Designing a nanobody against a Clp protease subunit

A glutamate near the end of a helix, with a lysine beside it and a glycine just beyond, marks the site considered here on the ATP-dependent Clp protease proteolytic subunit from Sphingomonadales. The binder is a nanobody (VHH). Every complex described is a computed model, and every binding outcome is a prediction drawn from such models.

Target sequence: MQFFKLAAVALFFMMQFNVERAVSQEVDGVGDQEEVSRDEVDEGEDYGVIFLFGSINDKSINFLMQTINNMQKRDVDRIWLVINSGGGTVESALSFYNMVQSFDVKLDTYNVGQASSAAAMMFLSGERRVMAPNSYFMIHDITTNAGTVDEYGLKNKLELMNSLQNAYTRIYSKETGITLERVRKLMRDVTYLDEKSCMEMNFCTEVSYAELPKESFYASVSEDGATYVFPVR

Starting nanobody: QVQLVESGGGLVQPRGSLRLSCAASGFLSDYRYVSWYRQAPGKEREMVSTITSYGGVTNYSDSVKGRFTISRDNAKNTVYLHMNSLKPEDTAVYYCNAYKKRDDPWGQGTQVTVSS

The two are predicted to dock like this:
């Protein structure tokens, strides 16, 4: 019963997207794919590619989740999340990390410039965590804008910050095997990692120029929306 | 998924020593790291020590640093926790865990009791 309801919702959602994107897909010259796709069956897992460049916030995460869902409906098994970001909203990145734990599709992350602050959480959401040569990874203590508040407002804000700091610390510790105490120190000190130190501290799983598929679904996601791009032949 | 089996727990006097073993049914090198955790009655489970598969890098909680040593024997596919200078505060069930995202096996635990 549950699966039938989910399937109906998925079909409705796919119909909505197909109508809006049909023209762009046909312009991309995707004809005759059935003849080529026979030879591609043996590759195993098909990757989709999502570029996440810029700020992390609820808008960018919402479009990112929508893009992932759209790719899953098209039988994309694994997704490359290609990251170049200085961070953004702490809660938004945390929500994405937690949502990835619920995904049916596997996510790999690829840092091509920086994965800093909230974007470090995005990077750690990947099963493979690939750092391109000459990129960097940065973690630091949670910061917030308190705005105009009275004394009780500041106290409540501090309690929230402590909760978020503890959540990030626990996740960083879990994903690396570094103790909570050591992670707290790394964050307080504002720690930058190059490819060597990223590997040594187990924040990344490999250092390479990842080989992205040339003939696959591509998307760019930002707070302004999602744009799908297909390779031109 | 590998299966993990802890052994070596028991009753020991303060300042005594024990060696815990975590034997695995499959290759631990496929995992990002192997950990020892412990849980005392009425307390939350806490990480005690880890050893990474890449580089064999070790980490220790402050409560055990300098007294405990984690090591691995790849030929036996086993991770050890050498516990020295044991204190009553070290009394707990000790668990072995191996981590590879979405694949997070735990052992059944082994009891360590430190009493005078």
């Amino acid at each position: 019963m549950q699966f039938f309801k989910l399937a109906a919702v998925a079909l409705f959602f796919m119909m909505q997207f197909n109508v809006e994107r049909a023209v762009s897909q046909e312009v991309d010259g995707v004809g005759d794919q059935e003849e080529v796709s026979r030879d591609e069956v043996d590759e195993g897992e098909d990757y989709g590619v999502i570029f996440l460049f810029g700020s992390i916030n609820d808008k960018s995460i919402n479009f990112l989740m929508q893009t992932i869902n759209n790719m899953q409906k098209r039988d994309v098994d694994r997704i490359w999340l290609v990251i170049n970001s200085g961070g953004g909203t702490v809660e938004s990145a945390l929500s994405f990390y937690n949502m990835v734990q619920s995904f049916d599709v596997k996510l790999d992350t690829y840092n091509v410039g920086q994965a800093s602050s909230a974007a470090a959480m995005m990077f750690l959401s990947g099963e493979r965590r690939v750092m391109a040569p000459n990129s960097y990874f940065m973690i630091h203590d949670i910061t917030t804008n308190a705005g105009t508040v009275d004394e009780y407002g500041l106290k409540n804000k501090l309690e929230l910050m402590n909760s978020l700091q503890n959540a990030y610390t626990r996740i960083y510790s879990k994903e690396t095997g570094i103790t909570l105490e050591r992670v707290r120190k790394l964050m307080r000190d504002v720690t930058y990692l190059d490819e060597k130190s990223c590997m040594e501290m187990n924040f990344c799983t490999e250092v390479s120029y990842a080989e992205l598929p040339k003939e696959s679904f591509y998307a760019s996601v930002s707070e302004d929306g999602a744009t799908y791009v297909f390779p031109v032949r | 998924q590998v299966q993990l089996v802890e052994s070596g727990g028991g009753l020991v006097q303060p300042r005594g020593s024990l060696r815990l073993s975590c034997a695995a049914s499959g290759f631990l090198s496929d995992y990002r790291y192997v950990s020892w955790y412990r849980q005392a009655p009425g307390k939350e489970r806490e990480m005690v020590s880890t050893i990474t598969s890449y580089g064999g890098v070790t980490n220790y909680s402050d409560s055990v640093k300098g007294r405990f040593t984690i090591s691995r024997d790849n030929a036996k596919n086993t991770v050890y926790l050498h516990m020295n200078s044991l204190k009553p505060e070290d009394t707990a069930v000790y668990y072995c865990n191996a981590y590879k995202k979405r694949d997070d096996p735990w052992g059944q635990g082994t009891q360590v009791t430190v009493s005078s």

Residues are numbered sequentially along each chain, without an antibody numbering scheme. Each trial mutates the best design so far, called the incumbent, and is compared with it.

Problem 1. The binder's Y99, in CDR3, rests against target K174 and E175 and hydrogen-bonds to E175. What does Y99I do?

Solution. The variant is predicted to bind much more weakly, so the starting design stays. Isoleucine only grazes target K174, and binder R32 and K101 also lose contact with parts of the target's G126–E127 loop. A short, branched side chain probably lacks both the reach and the polar tip to engage E175.

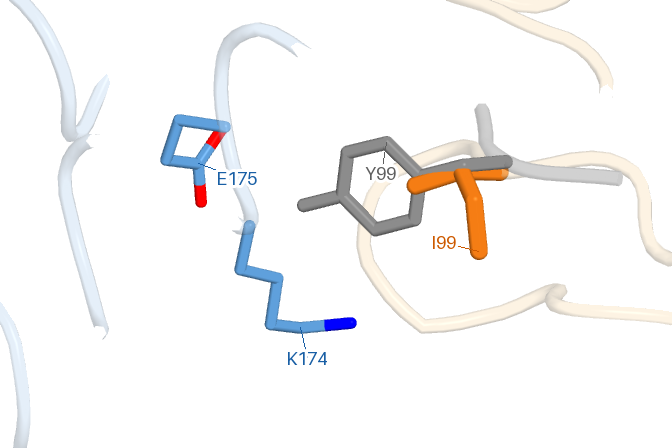
Y99I is shown with the old side chain in gray, the new one in orange, and target K174 and E175 in blue. These views use one predicted model apiece and draw its polar contacts as dashes; only those that persist from model to model count as bonds in the text.

Problem 2. In CDR3, R102 hydrogen-bonds to the backbone of target V100 and F103 and forms a salt bridge with target E127. How does R102K compare?

Solution. It scores about level with the incumbent and is not kept. Lysine lies against target Q101 and pairs with D104, so the new contacts may roughly replace the old.

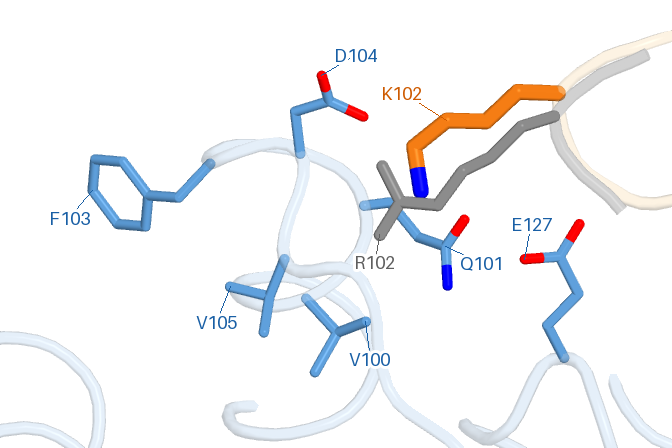
R102K is shown near target V100, Q101, F103, D104 and E127.

Problem 3. CDR1 residue R32 forms a salt bridge with target E175 and a hydrogen bond to the E127 backbone, while sitting near target R129. What follows from R32L?

Solution. The mutation is expected to enhance affinity and joins the incumbent. The arginine's contacts disappear, and the backbone of L32 hydrogen-bonds to target N202. Relief from repulsion by R129 plausibly outweighs the lost salt bridge.

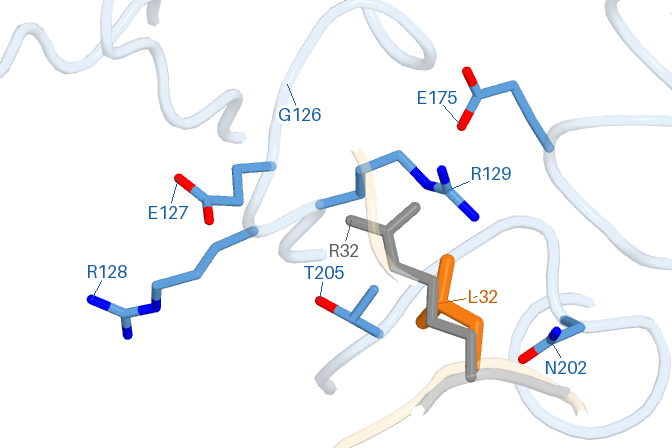
R32L appears among target E127, R129, E175 and N202.

Problem 4. Y33, in CDR1, hydrogen-bonds to the target's K174 backbone and lies against K174, T176 and G177. Binder R102 now bonds to the target's V100 backbone and pairs with D104. How does Y33N/R102Y fare?

Solution. Predicted binding is essentially unchanged, and neither mutation is retained. N33 makes only glancing contact, while Y102 settles against target V100, K106 and E127 and hydrogen-bonds to the L107 backbone. A loss at one position could offset a gain at the other, but this trial cannot separate them.

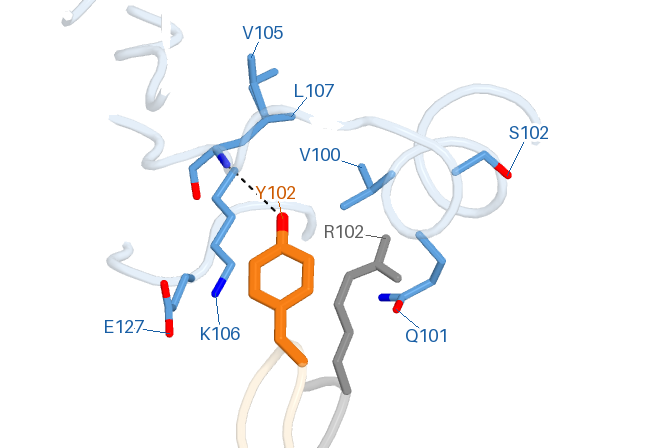
The R102Y mutation is shown with target V100, K106, L107 and E127.

Problem 5. The CDR2 residue Y54 leans on target M199 and E200. What is the effect of Y54K?

Solution. Expected affinity stays about the same, and the incumbent keeps its tyrosine. Lysine trades the packing for a hydrogen bond to the backbone of target T205, suggesting that this position does not depend on a ring.

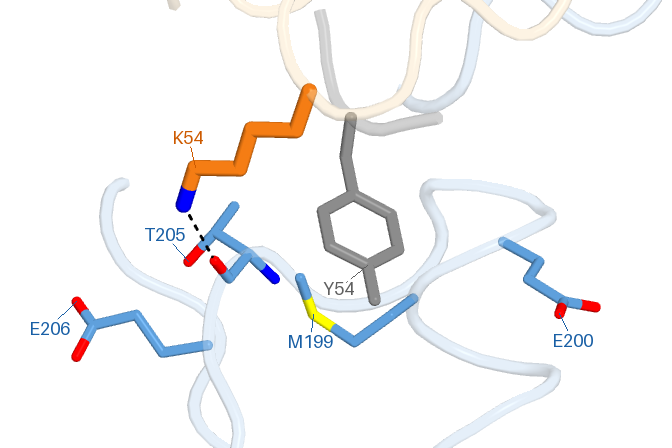
Y54K is drawn beside target M199, E200, T205 and E206.

Problem 6. V57, in CDR2, just brushes target R182 and E200, and binder R102 still engages the target's V100 backbone and D104. What happens with V57T/R102F?

Solution. This variant is predicted to bind more tightly, and both mutations are carried forward. T57 hydrogen-bonds to the backbone of target E200, and F102 rests on target Q101. Threonine adds a hydroxyl with little change in size, and phenylalanine offers a broad packing surface. Either or both could account for the gain.

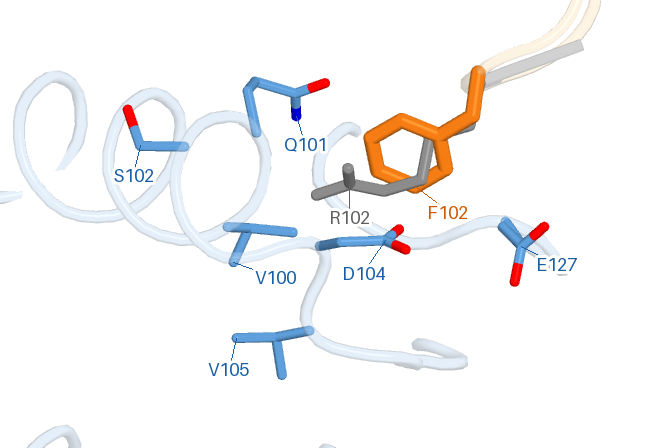
R102F is shown alongside target V100, Q101, D104 and E127.

Problem 7. K101, in CDR3, runs along target S125, G126 and E127, near R129. It hydrogen-bonds to the target's L124 backbone and forms a salt bridge with E175. Where does K101Y stand?

Solution. It scores far below the incumbent and is discarded. The model cannot place this variant reliably, so its contacts are unknown. A rigid, uncharged ring probably cannot reproduce what the slender, positively charged lysine does here.

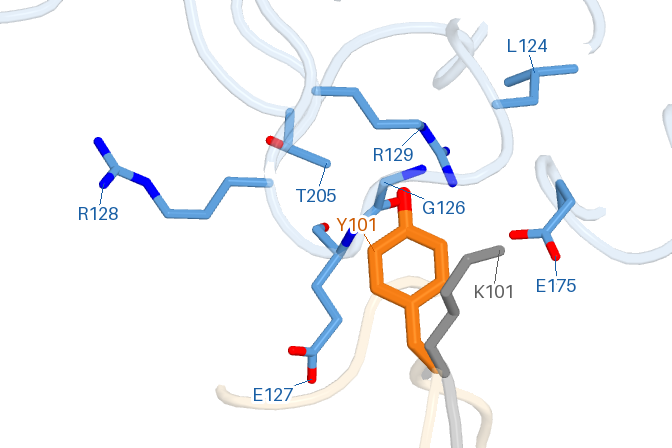
K101Y is laid onto the earlier design's pose, near target L124, G126, E127, R129 and E175.

Problem 8. Binder L32 hydrogen-bonds through its backbone to target N202. With T57 and F102 now in the binder, what does L32R do?

Solution. The reversal is predicted to diminish binding sharply, so leucine remains. Arginine regains its bonds to target E175 and the E127 backbone and touches N202, but it again lies near target R129. As in the third trial, the likely lesson is that a salt bridge need not repay the cost of placing a charge beside a like one.

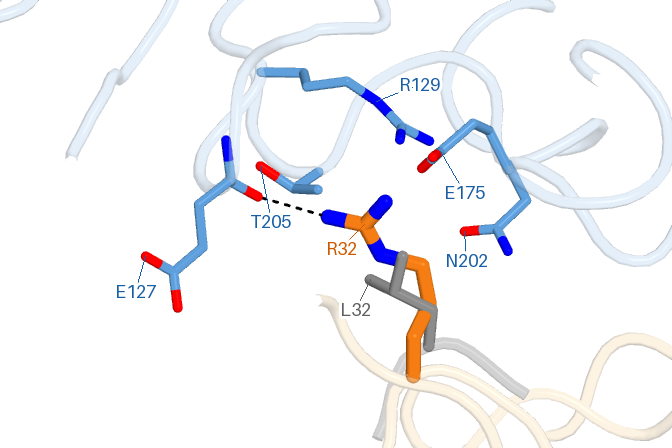
L32R is seen with target E127, R129, E175, N202 and T205.

Problem 9. Binder Y33 covers target K174, T176 and G177 and bonds to the K174 backbone, while binder T57 bonds to the backbone of target E200. How does Y33Q/T57R compare?

Solution. The pair is expected to reduce affinity greatly and is dropped. Both backbone hydrogen bonds survive, but Q33 packs only against target G177, and R57, resting on target E200, brings its charge close to target R182. Lost packing, repulsion or both may be responsible.

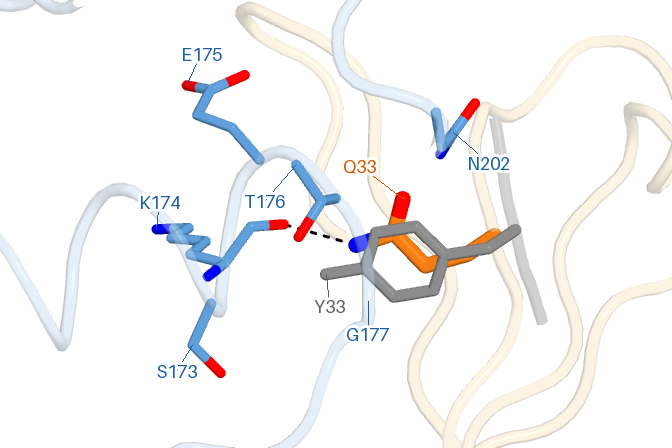
The Y33Q mutation is shown by target K174, T176 and G177.

Problem 10. Binder K101 still links the target's L124 backbone and E175 while lying along S125 to E127. What comes of K101N?

Solution. The variant is predicted to bind far more weakly, and lysine stays. No dependable binding arrangement emerges. Since a small polar residue fares as poorly as a large aromatic one, the position seems to call for lysine's combination of reach and charge.

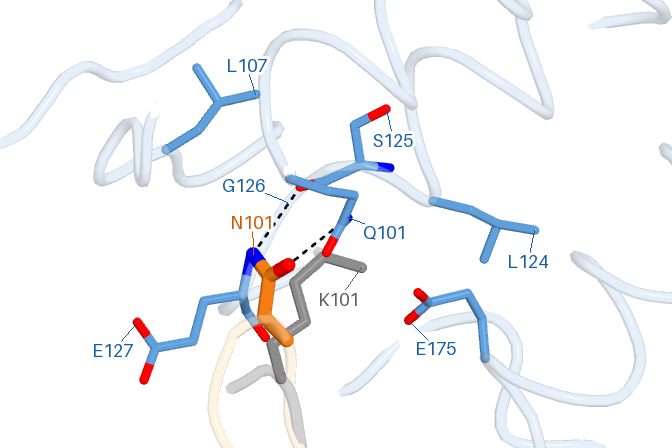
K101N is pictured with target L124, S125, G126, E127 and E175.

Problem 11. Binder Y33 and Y99 both touch target K174, the first hydrogen-bonding to its backbone and the second to target E175. What is the result of Y33F/Y99R?

Solution. The double mutant scores far below the incumbent, which is unchanged. Its placement is too uncertain for contacts to explain the result. Both tyrosine hydroxyls are gone and a charge is added, but this trial alone cannot apportion the loss.

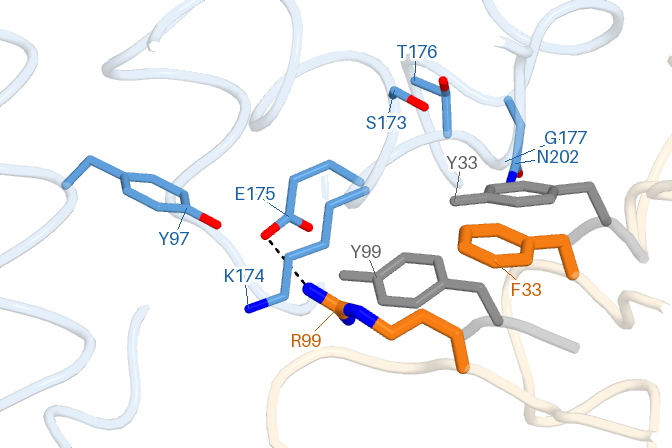
Y33F/Y99R is shown around target K174, E175, T176 and G177.

Problem 12. Binder Y33 bonds to the target's K174 backbone and packs over K174, T176 and G177. What does Y33F do alone?

Solution. It is expected to reduce affinity and is not adopted. The ring lies against target E175, T176 and G177, but the hydrogen bond is lost, which suggests that the hydroxyl contributes. The drop is smaller than with Y33F/Y99R, so Y99R probably added its own penalty.

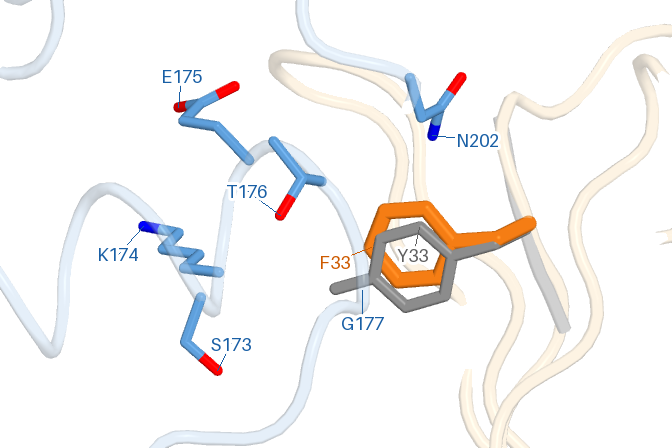
Y33F appears next to target K174, E175, T176 and G177.

Problem 13. N59, in CDR2, hydrogen-bonds to target R182. How does N59F fare?

Solution. It is predicted to boost binding and enters the incumbent. Phenylalanine gives up the hydrogen bond and nestles against target G177, I178 and M201, while the binder's framework residue M47 gains contact with G177. Covering this nonpolar patch is probably worth more than a polar bond for which water competes.

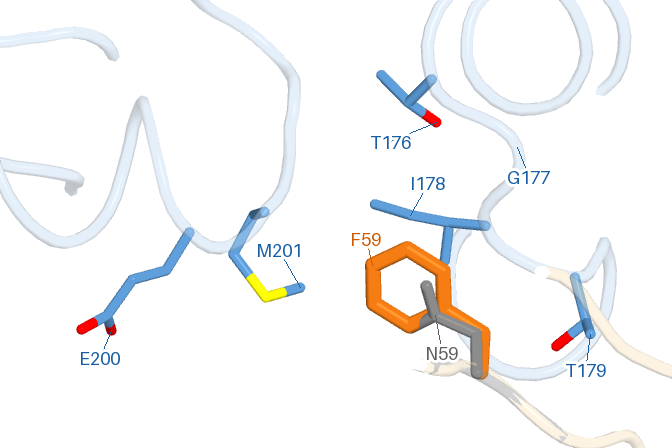
N59F is shown with the old binder laid onto the new pose, near target G177, I178 and M201.

Problem 14. Binder F102 now lies across target V100, Q101 and D104. What is the effect of F102G?

Solution. A large loss of affinity is expected, so phenylalanine is retained. The variant has no reliably modeled position on the target. Glycine removes the side chain and may also loosen CDR3, whereas arginine, lysine, tyrosine and phenylalanine all reach the target from here.

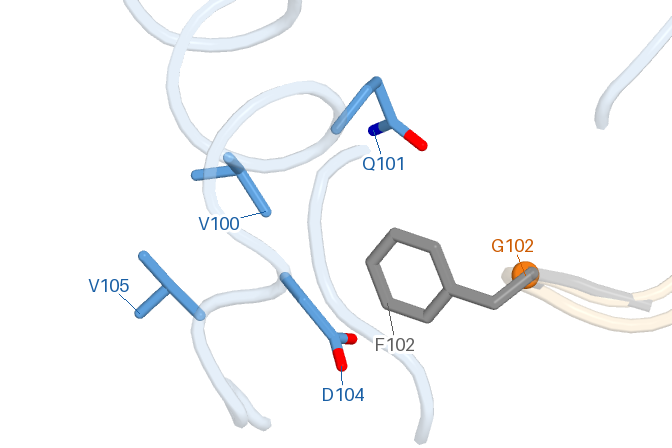
F102G is laid onto the earlier design's pose, beside target V100, Q101, D104 and V105.

The best design overall carries R32L/V57T/N59F/R102F. It is predicted to bind much more tightly than the starting nanobody, and its interface is modeled with confidence.

Final sequence: QVQLVESGGGLVQPRGSLRLSCAASGFLSDYLYVSWYRQAPGKEREMVSTITSYGGTTFYSDSVKGRFTISRDNAKNTVYLHMNSLKPEDTAVYYCNAYKKFDDPWGQGTQVTVSS

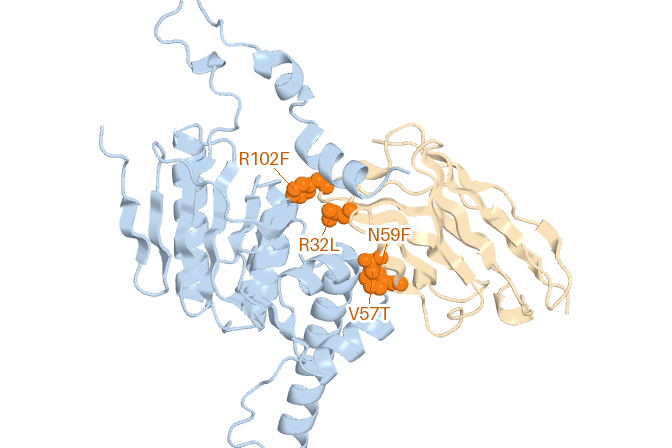
The whole final complex is shown with the target in pale blue, the binder in pale orange, and the side chains that differ from the start as orange spheres.

The predictions favor a binder that holds target E175 with a lysine at position 101 and a tyrosine at 99, and that meets the target's K174 backbone with a tyrosine at 33. Around this core they prefer leucine to arginine at 32, and phenylalanine at 59 to cover target G177, I178 and M201. Binder position 102 appears to need a sizable side chain, charged or aromatic. Phenylalanine there is favored together with threonine at 57, though their separate contributions are unknown, while position 54 accepts either tyrosine or lysine.

The predictions disfavor replacing binder K101 or Y99, removing the hydroxyl of Y33, and putting glycine at 102. They also argue against adding positive charge near target R129 and, less certainly, near target R182.